Editing a minibinder against a Sphingomonas ArsR-family regulator

The target is an ArsR-family DNA-binding transcriptional regulator from Sphingomonas.

Target sequence: MTKHRHQLAALDSDFLKVLAGRTRIMLLWELYEGEKSVGDVAKAINIQDTAASQQLSILKAAGLVSTRREGQRTFYSLVNEDARQLLAAVREMTMKSEAEAVE

Starting binder: HLSPAEKAARLPELLEAIETLELILPVFENYRRKTPGKPGPRGRKAERLARIVRRAIRDIKKEAAQ

Predicted structure:
């Protein structure tokens, strides 16, 4: 990601259509916590491995996640900075709204 | 051009994205409303994200209406 781009510039409607799919947003939330294998993320959101793999492939093609192989296992990680910032903002602003600002 | 069957299959995906984004949008809008005064960096980010999400919802609804 270049420093000359405005932050969040990649978040257009085409990108958000991919991100905001119900299963895909759930996968992104799990990967926000850290990289996971297909099996681990599928278990975390209670879907079949094949369904998770299909959705993760869509996310990879859109540039939201990347893979790392370790033996026969494939690990996915959230790598898109604009998507990461969107998810972080949702979490932070939800937590602040519920707890009221301490400071 | 999408066939009629392809358009029918795409509509549920578009509606799902709209539903998700409409759940996300108030997070940003309510955050700004609850932090009055001169916006800091988080307030400005909330305003930008709200604008981005609103525009995306509008564009996706337009596509779904085709």
């Amino acid at each position: 990601m270049t420093k000359h781009r405005h932050q969040l510039a990649a978040l257009d409607s085409d990108f958000l259509k991919v991100l905001a799919g119900r299963t895909r947003i759930m996968l992104l939330w799990e990967l926000y916590e850290g990289e996971k294998s297909v099996g681990d993320v599928a278990k975390a959101i209670n879907i079949q491995d094949t369904a998770a793999s299909q959705q993760l492939s869509i996310l990879k093609a859109a540039g939201l996640v990347s893979t790392r192989r370790e033996g026969q296992r494939t690990f996915y990680s959230l790598v898109n900075e604009d998507a990461r910032q969107l998810l972080a903002a949702v979490r932070e602003m939800t937590m602040k709204s519920e707890a009221e600002a301490v400071e | 051009h999408l066939s009629p069957a392809e358009k029918a299959a795409r509509l549920p995906e578009l509606l799902e994205a709209i539903e998700t984004l409409e759940l996300i949008l108030p997070v940003f809008e309510n955050y700004r409303r609850k932090t009055p005064g001169k916006p800091g960096p988080r307030g400005r980010k909330a305003e930008r994200l709200a604008r981005i999400v609103r525009r995306a919802i509008r564009d996706i609804k337009k596509e779904a209406a085709q």

Every structure and binding effect described here is a computer prediction, not a measurement.

The first edit is p.Tyr31Trp, in the binder's first helix, where tyrosine rests against target Met93 and Lys96. The variant ranks far below the starting design, which remains the incumbent. No reliable binding arrangement emerges, possibly because the larger indole does not fit there.

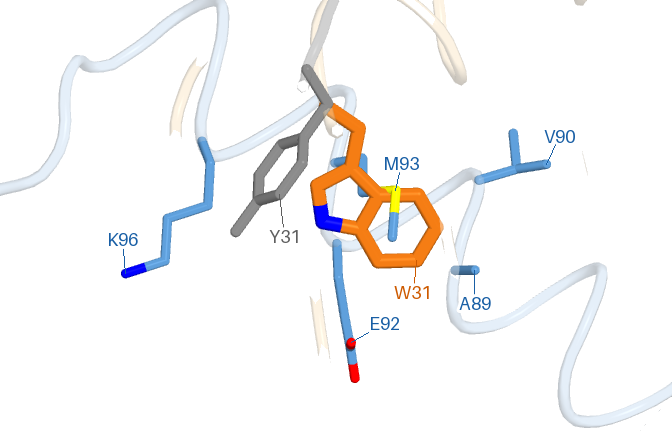
The edit p.Tyr31Trp is overlaid on the earlier pose near target Met93 and Lys96, with the old side chain gray, the new one orange and target residues blue. The close-ups each come from a single predicted structure, whose polar contacts are dashed; the text goes by what most predictions agree on, which may be fewer bonds.

In the same helix, p.Ile24Met replaces an isoleucine that only grazes target Val90. Predicted binding is stronger, and this becomes the incumbent. Met24 lies against target Ile25, Leu86 and Val90, while binder Leu21 gains contact with target Leu16. The longer, flexible side chain probably reaches into a hydrophobic patch that isoleucine only skirts.

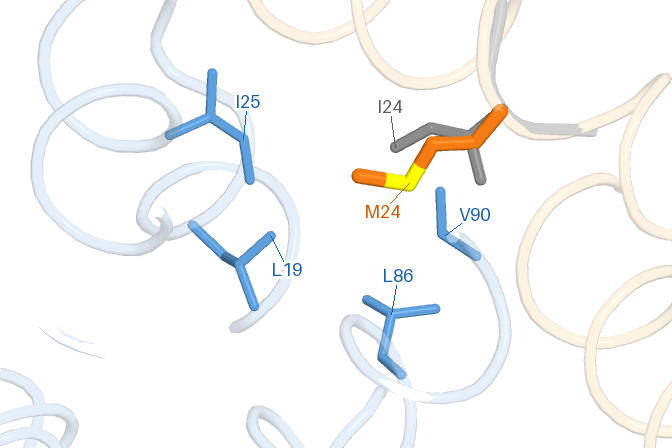
The edit p.Ile24Met is shown with target Leu19, Ile25, Leu86 and Val90.

Next, p.Tyr31Phe removes the hydroxyl from the ring touching target Met93 and Lys96, and p.Ala56Leu enlarges a second-helix residue facing target Ser13 and Leu16. The pair scores far below the incumbent, with no dependable placement on the target. Leucine may crowd a tight spot, or the hydroxyl may matter, but the two effects cannot be separated.

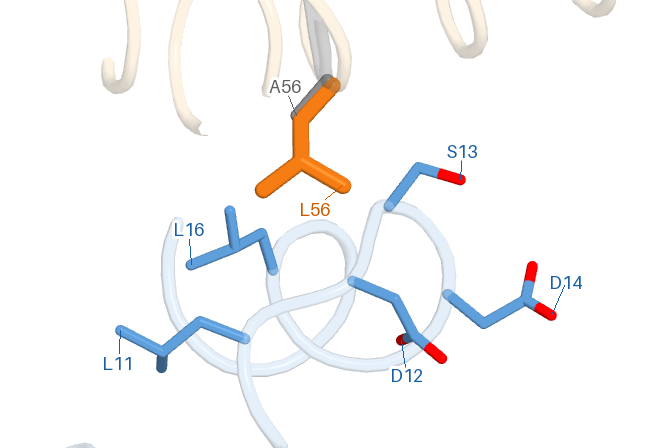
The edit p.Ala56Leu is overlaid on the earlier pose near target Leu11, Ser13 and Leu16.

Another variant combines p.Tyr31Trp, again beside target Met93 and Lys96, with p.Arg42Ile, at a second-helix arginine that just brushes target Glu92 and Met93. This is predicted to be severely damaging, and the complex is too uncertain to read. Tryptophan alone already did comparable harm, so we learn little about isoleucine.

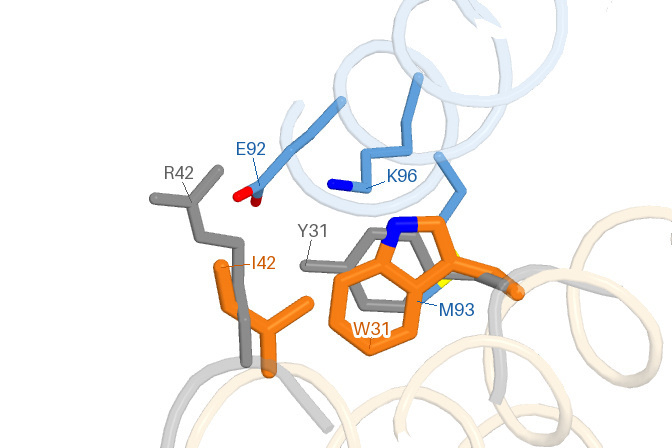
The edits p.Tyr31Trp and p.Arg42Ile are shown with target Glu92, Met93 and Lys96.

With p.Met24Ala and p.Leu49Arg, the binder changes both the methionine touching target Ile25, Leu86 and Val90 and a second-helix leucine touching target Leu8. The variant is far inferior by the score and has no trustworthy bound position. Shortening a hydrophobic anchor and putting charge beside a nonpolar surface are both plausible causes.

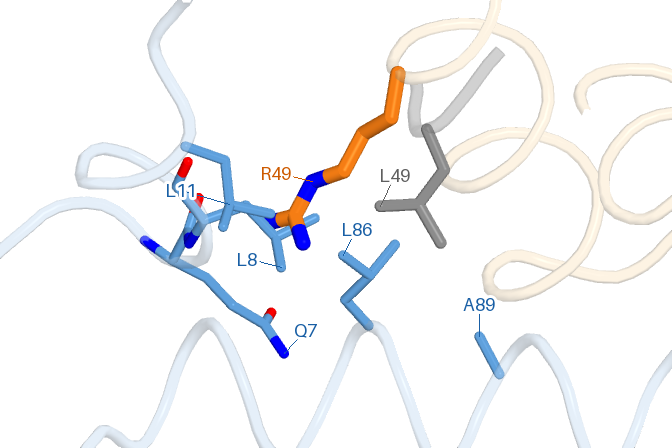
The edit p.Leu49Arg is overlaid on the earlier pose near target Leu8, Leu11 and Leu86.

The single edit p.Tyr31Ile puts a branched aliphatic side chain where the ring meets target Met93 and Lys96. It ranks much lower, again without a credible docking geometry. Since both a larger aromatic and a smaller aliphatic residue fare badly, the site seems to need tyrosine's particular shape or hydroxyl.

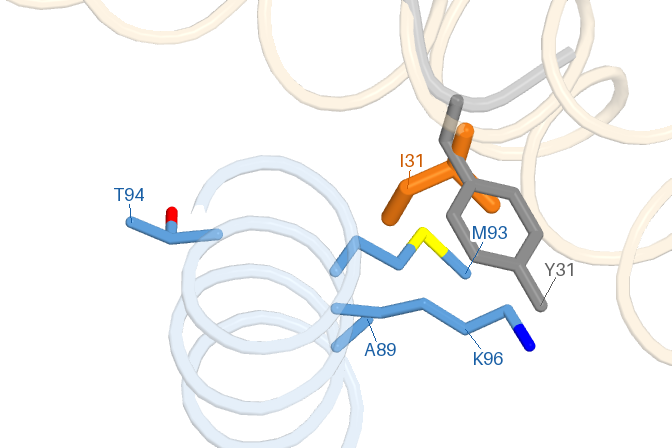
The edit p.Tyr31Ile is overlaid on the earlier pose near target Ala89, Met93 and Lys96.

On its own, p.Arg42Lys keeps the positive charge at a position that skims target Glu92 and Met93. Predicted binding is essentially unchanged, so the incumbent stays. Lys42 lies against target Glu92 and forms a salt bridge with it, but binder Glu16 loses its salt bridge and side-chain contact with target Arg22. The gain and loss may cancel.

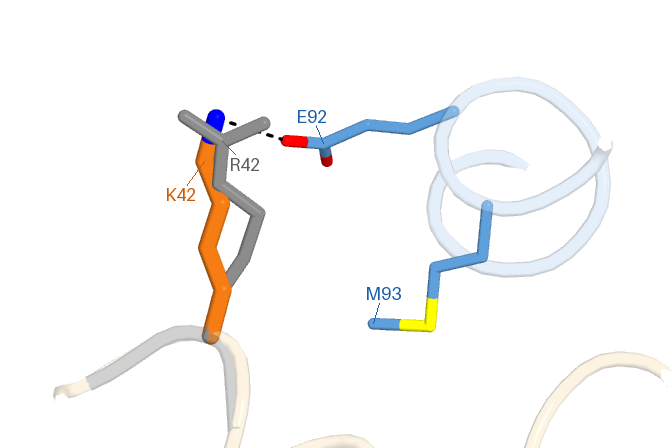
The edit p.Arg42Lys is shown with target Glu92 and Met93.

The edit p.Met24Leu keeps a hydrophobic residue where methionine spans target Ile25, Leu86 and Val90. Predicted binding is much weaker. Leu24 retains only Val90, and binder Ala17, Phe28 and Ile52 lose contact with target Ala20, Ala89 and Leu8, respectively. Like isoleucine, leucine is branched and shorter than methionine, which suggests that reach matters here.

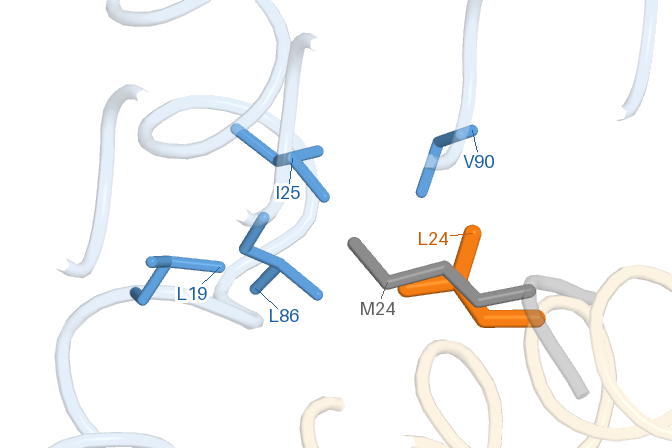
The edit p.Met24Leu is shown with target Leu19, Ile25, Leu86 and Val90.

Then comes p.His1Ser, at the binder's N-terminus with no steady target contact, alongside p.Ile60Leu, where a second-helix isoleucine leans on target Lys17. Together they score far below the incumbent. Ser1 stays clear of the target and Leu60 still meets Lys17. Binder Lys45 gains target Leu8, but binder Glu19, Met24 and Val27 lose their links to target Arg22, Ile25 and Val90, respectively. A shifted fit caused by Leu60 is plausible, though that edit is not isolated.

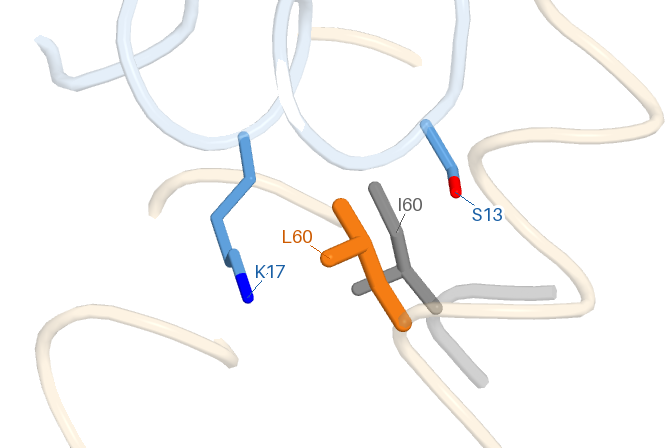
The edit p.Ile60Leu is shown with target Ser13 and Lys17.

Pairing p.Arg42Lys with p.Ile60Val changes the arginine near target Glu92 and Met93 and trims the isoleucine against target Lys17. The predicted effect is strongly damaging. Lys42 bridges to target Glu92, Val60 still touches target Lys17, and binder Asp59 gains a hydrogen bond to target Ser13, but binder Leu14 loses contact with Lys17. Because the lysine edit alone is neutral, valine is the likelier cause, perhaps by covering less of Lys17's nonpolar stem.

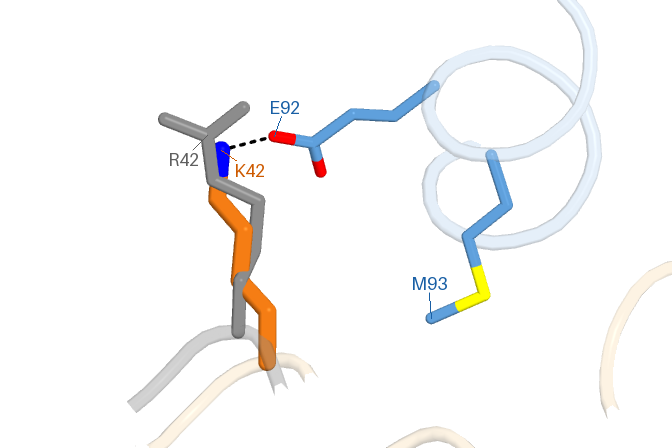
The edit p.Arg42Lys is shown beside target Glu92 and Met93.

In the first helix, p.Glu19Gln neutralizes a glutamate that forms a salt bridge with target Arg22. This is predicted to be tolerated, with no clear gain, and is not carried forward. Gln19 has no lasting target contact. The bridge appears dispensable, perhaps because binder Glu16 also pairs with Arg22.

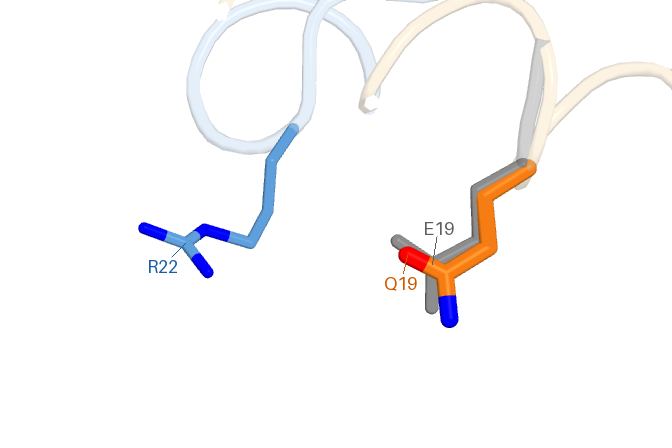
The edit p.Glu19Gln is shown with target Arg22.

Now p.Leu23Lys, at a first-helix position with no steady target contact, joins p.Arg42Lys, at the arginine grazing target Glu92 and Met93. The variant is superior by the score, and both edits enter the incumbent. Lys42 makes its salt bridge to target Glu92, while Lys23 has no regular partner on the target. Given that Lys42 alone is neutral, the benefit seems to need Lys23, but the contacts do not explain why.

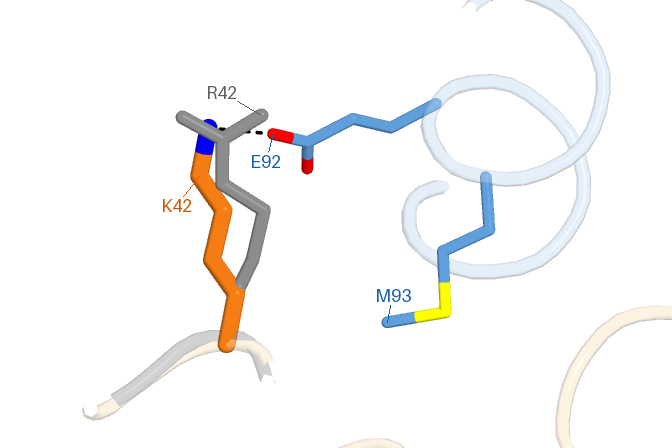
The edit p.Arg42Lys is drawn with target Glu92 and Met93.

With p.Tyr31Arg, a long, charged side chain replaces the ring at target Met93 and Lys96. It ranks far lower, and the prediction gives no convincing complex. Arginine may be repelled by Lys96, though the losses with uncharged replacements point to a broader need for tyrosine's fit.

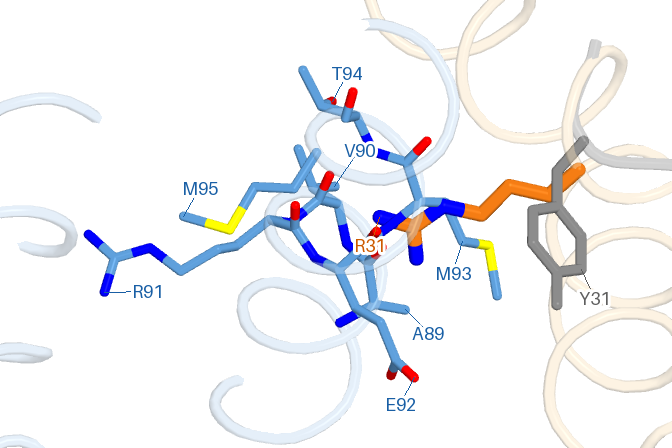
The edit p.Tyr31Arg is overlaid on the earlier pose near target Ala89, Glu92 and Met93.

The edit p.Glu16Phe replaces a first-helix glutamate that lies along target Arg22, pairing with its charge and hydrogen bonding to its backbone. It comes with p.Lys45Arg, at a second-helix lysine marginally touching target Gln85. Predicted binding is weaker. Phe16 contacts target Ala20, Gly21 and Arg22, while Arg45 makes no steady contact. Binder Glu13 and Glu19 lose salt bridges to target Arg24 and Arg22, and binder Thr20 loses its hydrogen bond to the target Ala20 backbone. The ring probably cannot replace this polar network, though neither edit is tested alone.

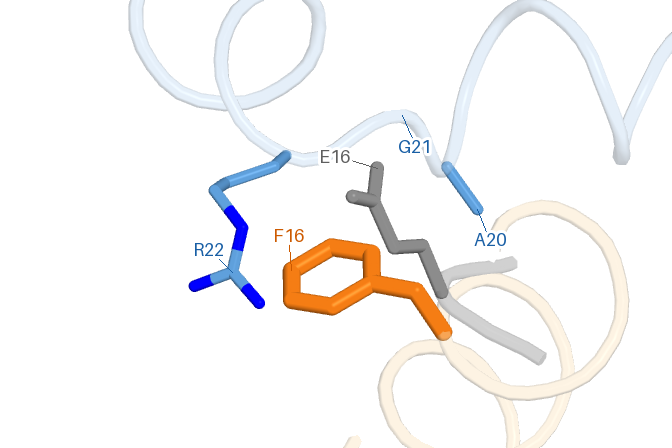
The edit p.Glu16Phe is shown with target Ala20, Gly21 and Arg22.

Another pair is p.Pro26Arg, at a first-helix proline without steady target contact, and p.Lys45Leu, at the lysine brushing target Gln85. This scores above the incumbent and replaces it. Leu45 settles against target Met93 and binder Leu49 gains target Leu86, while Arg26 makes no persistent contact. Leucine may extend the hydrophobic interface and removing proline may steady the helix, so either could account for the gain.

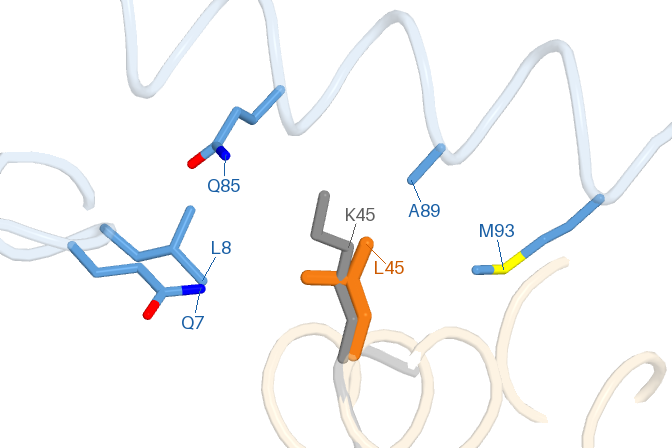
The edit p.Lys45Leu is shown with target Gln85, Ala89 and Met93.

The edits p.Lys34Ser and p.Glu63Asp shorten two residues that form salt bridges, from the first helix to target Glu100 and from the second to target Lys17. The variant ranks level with the incumbent, which is retained. Ser34 only grazes target Ser97, while Asp63 keeps the bridge to target Lys17. The Glu100 bridge probably contributes little.

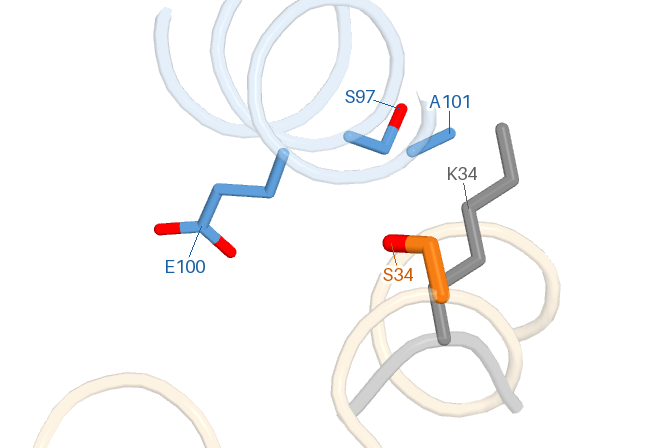
The edit p.Lys34Ser is shown with target Ser97, Glu100 and Ala101.

The best design carries p.Leu23Lys, p.Ile24Met, p.Pro26Arg, p.Arg42Lys and p.Lys45Leu. It ranks far above the start, and its interface is predicted with confidence.

Final binder: HLSPAEKAARLPELLEAIETLEKMLRVFENYRRKTPGKPGPKGRLAERLARIVRRAIRDIKKEAAQ

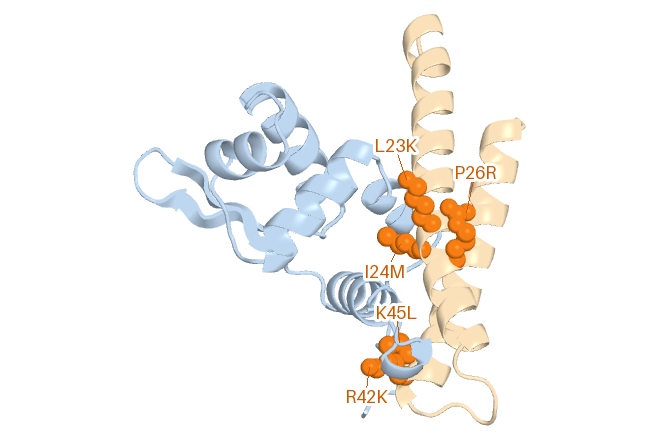
The whole final complex is shown with the target pale blue, the binder pale orange and side chains that differ from the start as orange spheres.

The predictions favor a hydrophobic center covering target Ile25, Leu86, Val90 and Met93. On the binder, that means long, unbranched methionine at 24 and tyrosine at 31, with Phe28 and Leu45 adding nonpolar contact. They also support keeping Leu49 against target Leu8, a small residue at 56 and isoleucine at 60 against target Lys17, although this evidence comes from paired edits, as does the case for Lys23, Arg26 and Leu45.

Around that center, the predictions favor keeping binder Glu16 paired with target Arg22, while the salt bridges from binder positions 19 and 34 look optional. They argue most clearly against replacing Tyr31 or putting a shorter, branched side chain at 24, even when the substitution looks conservative.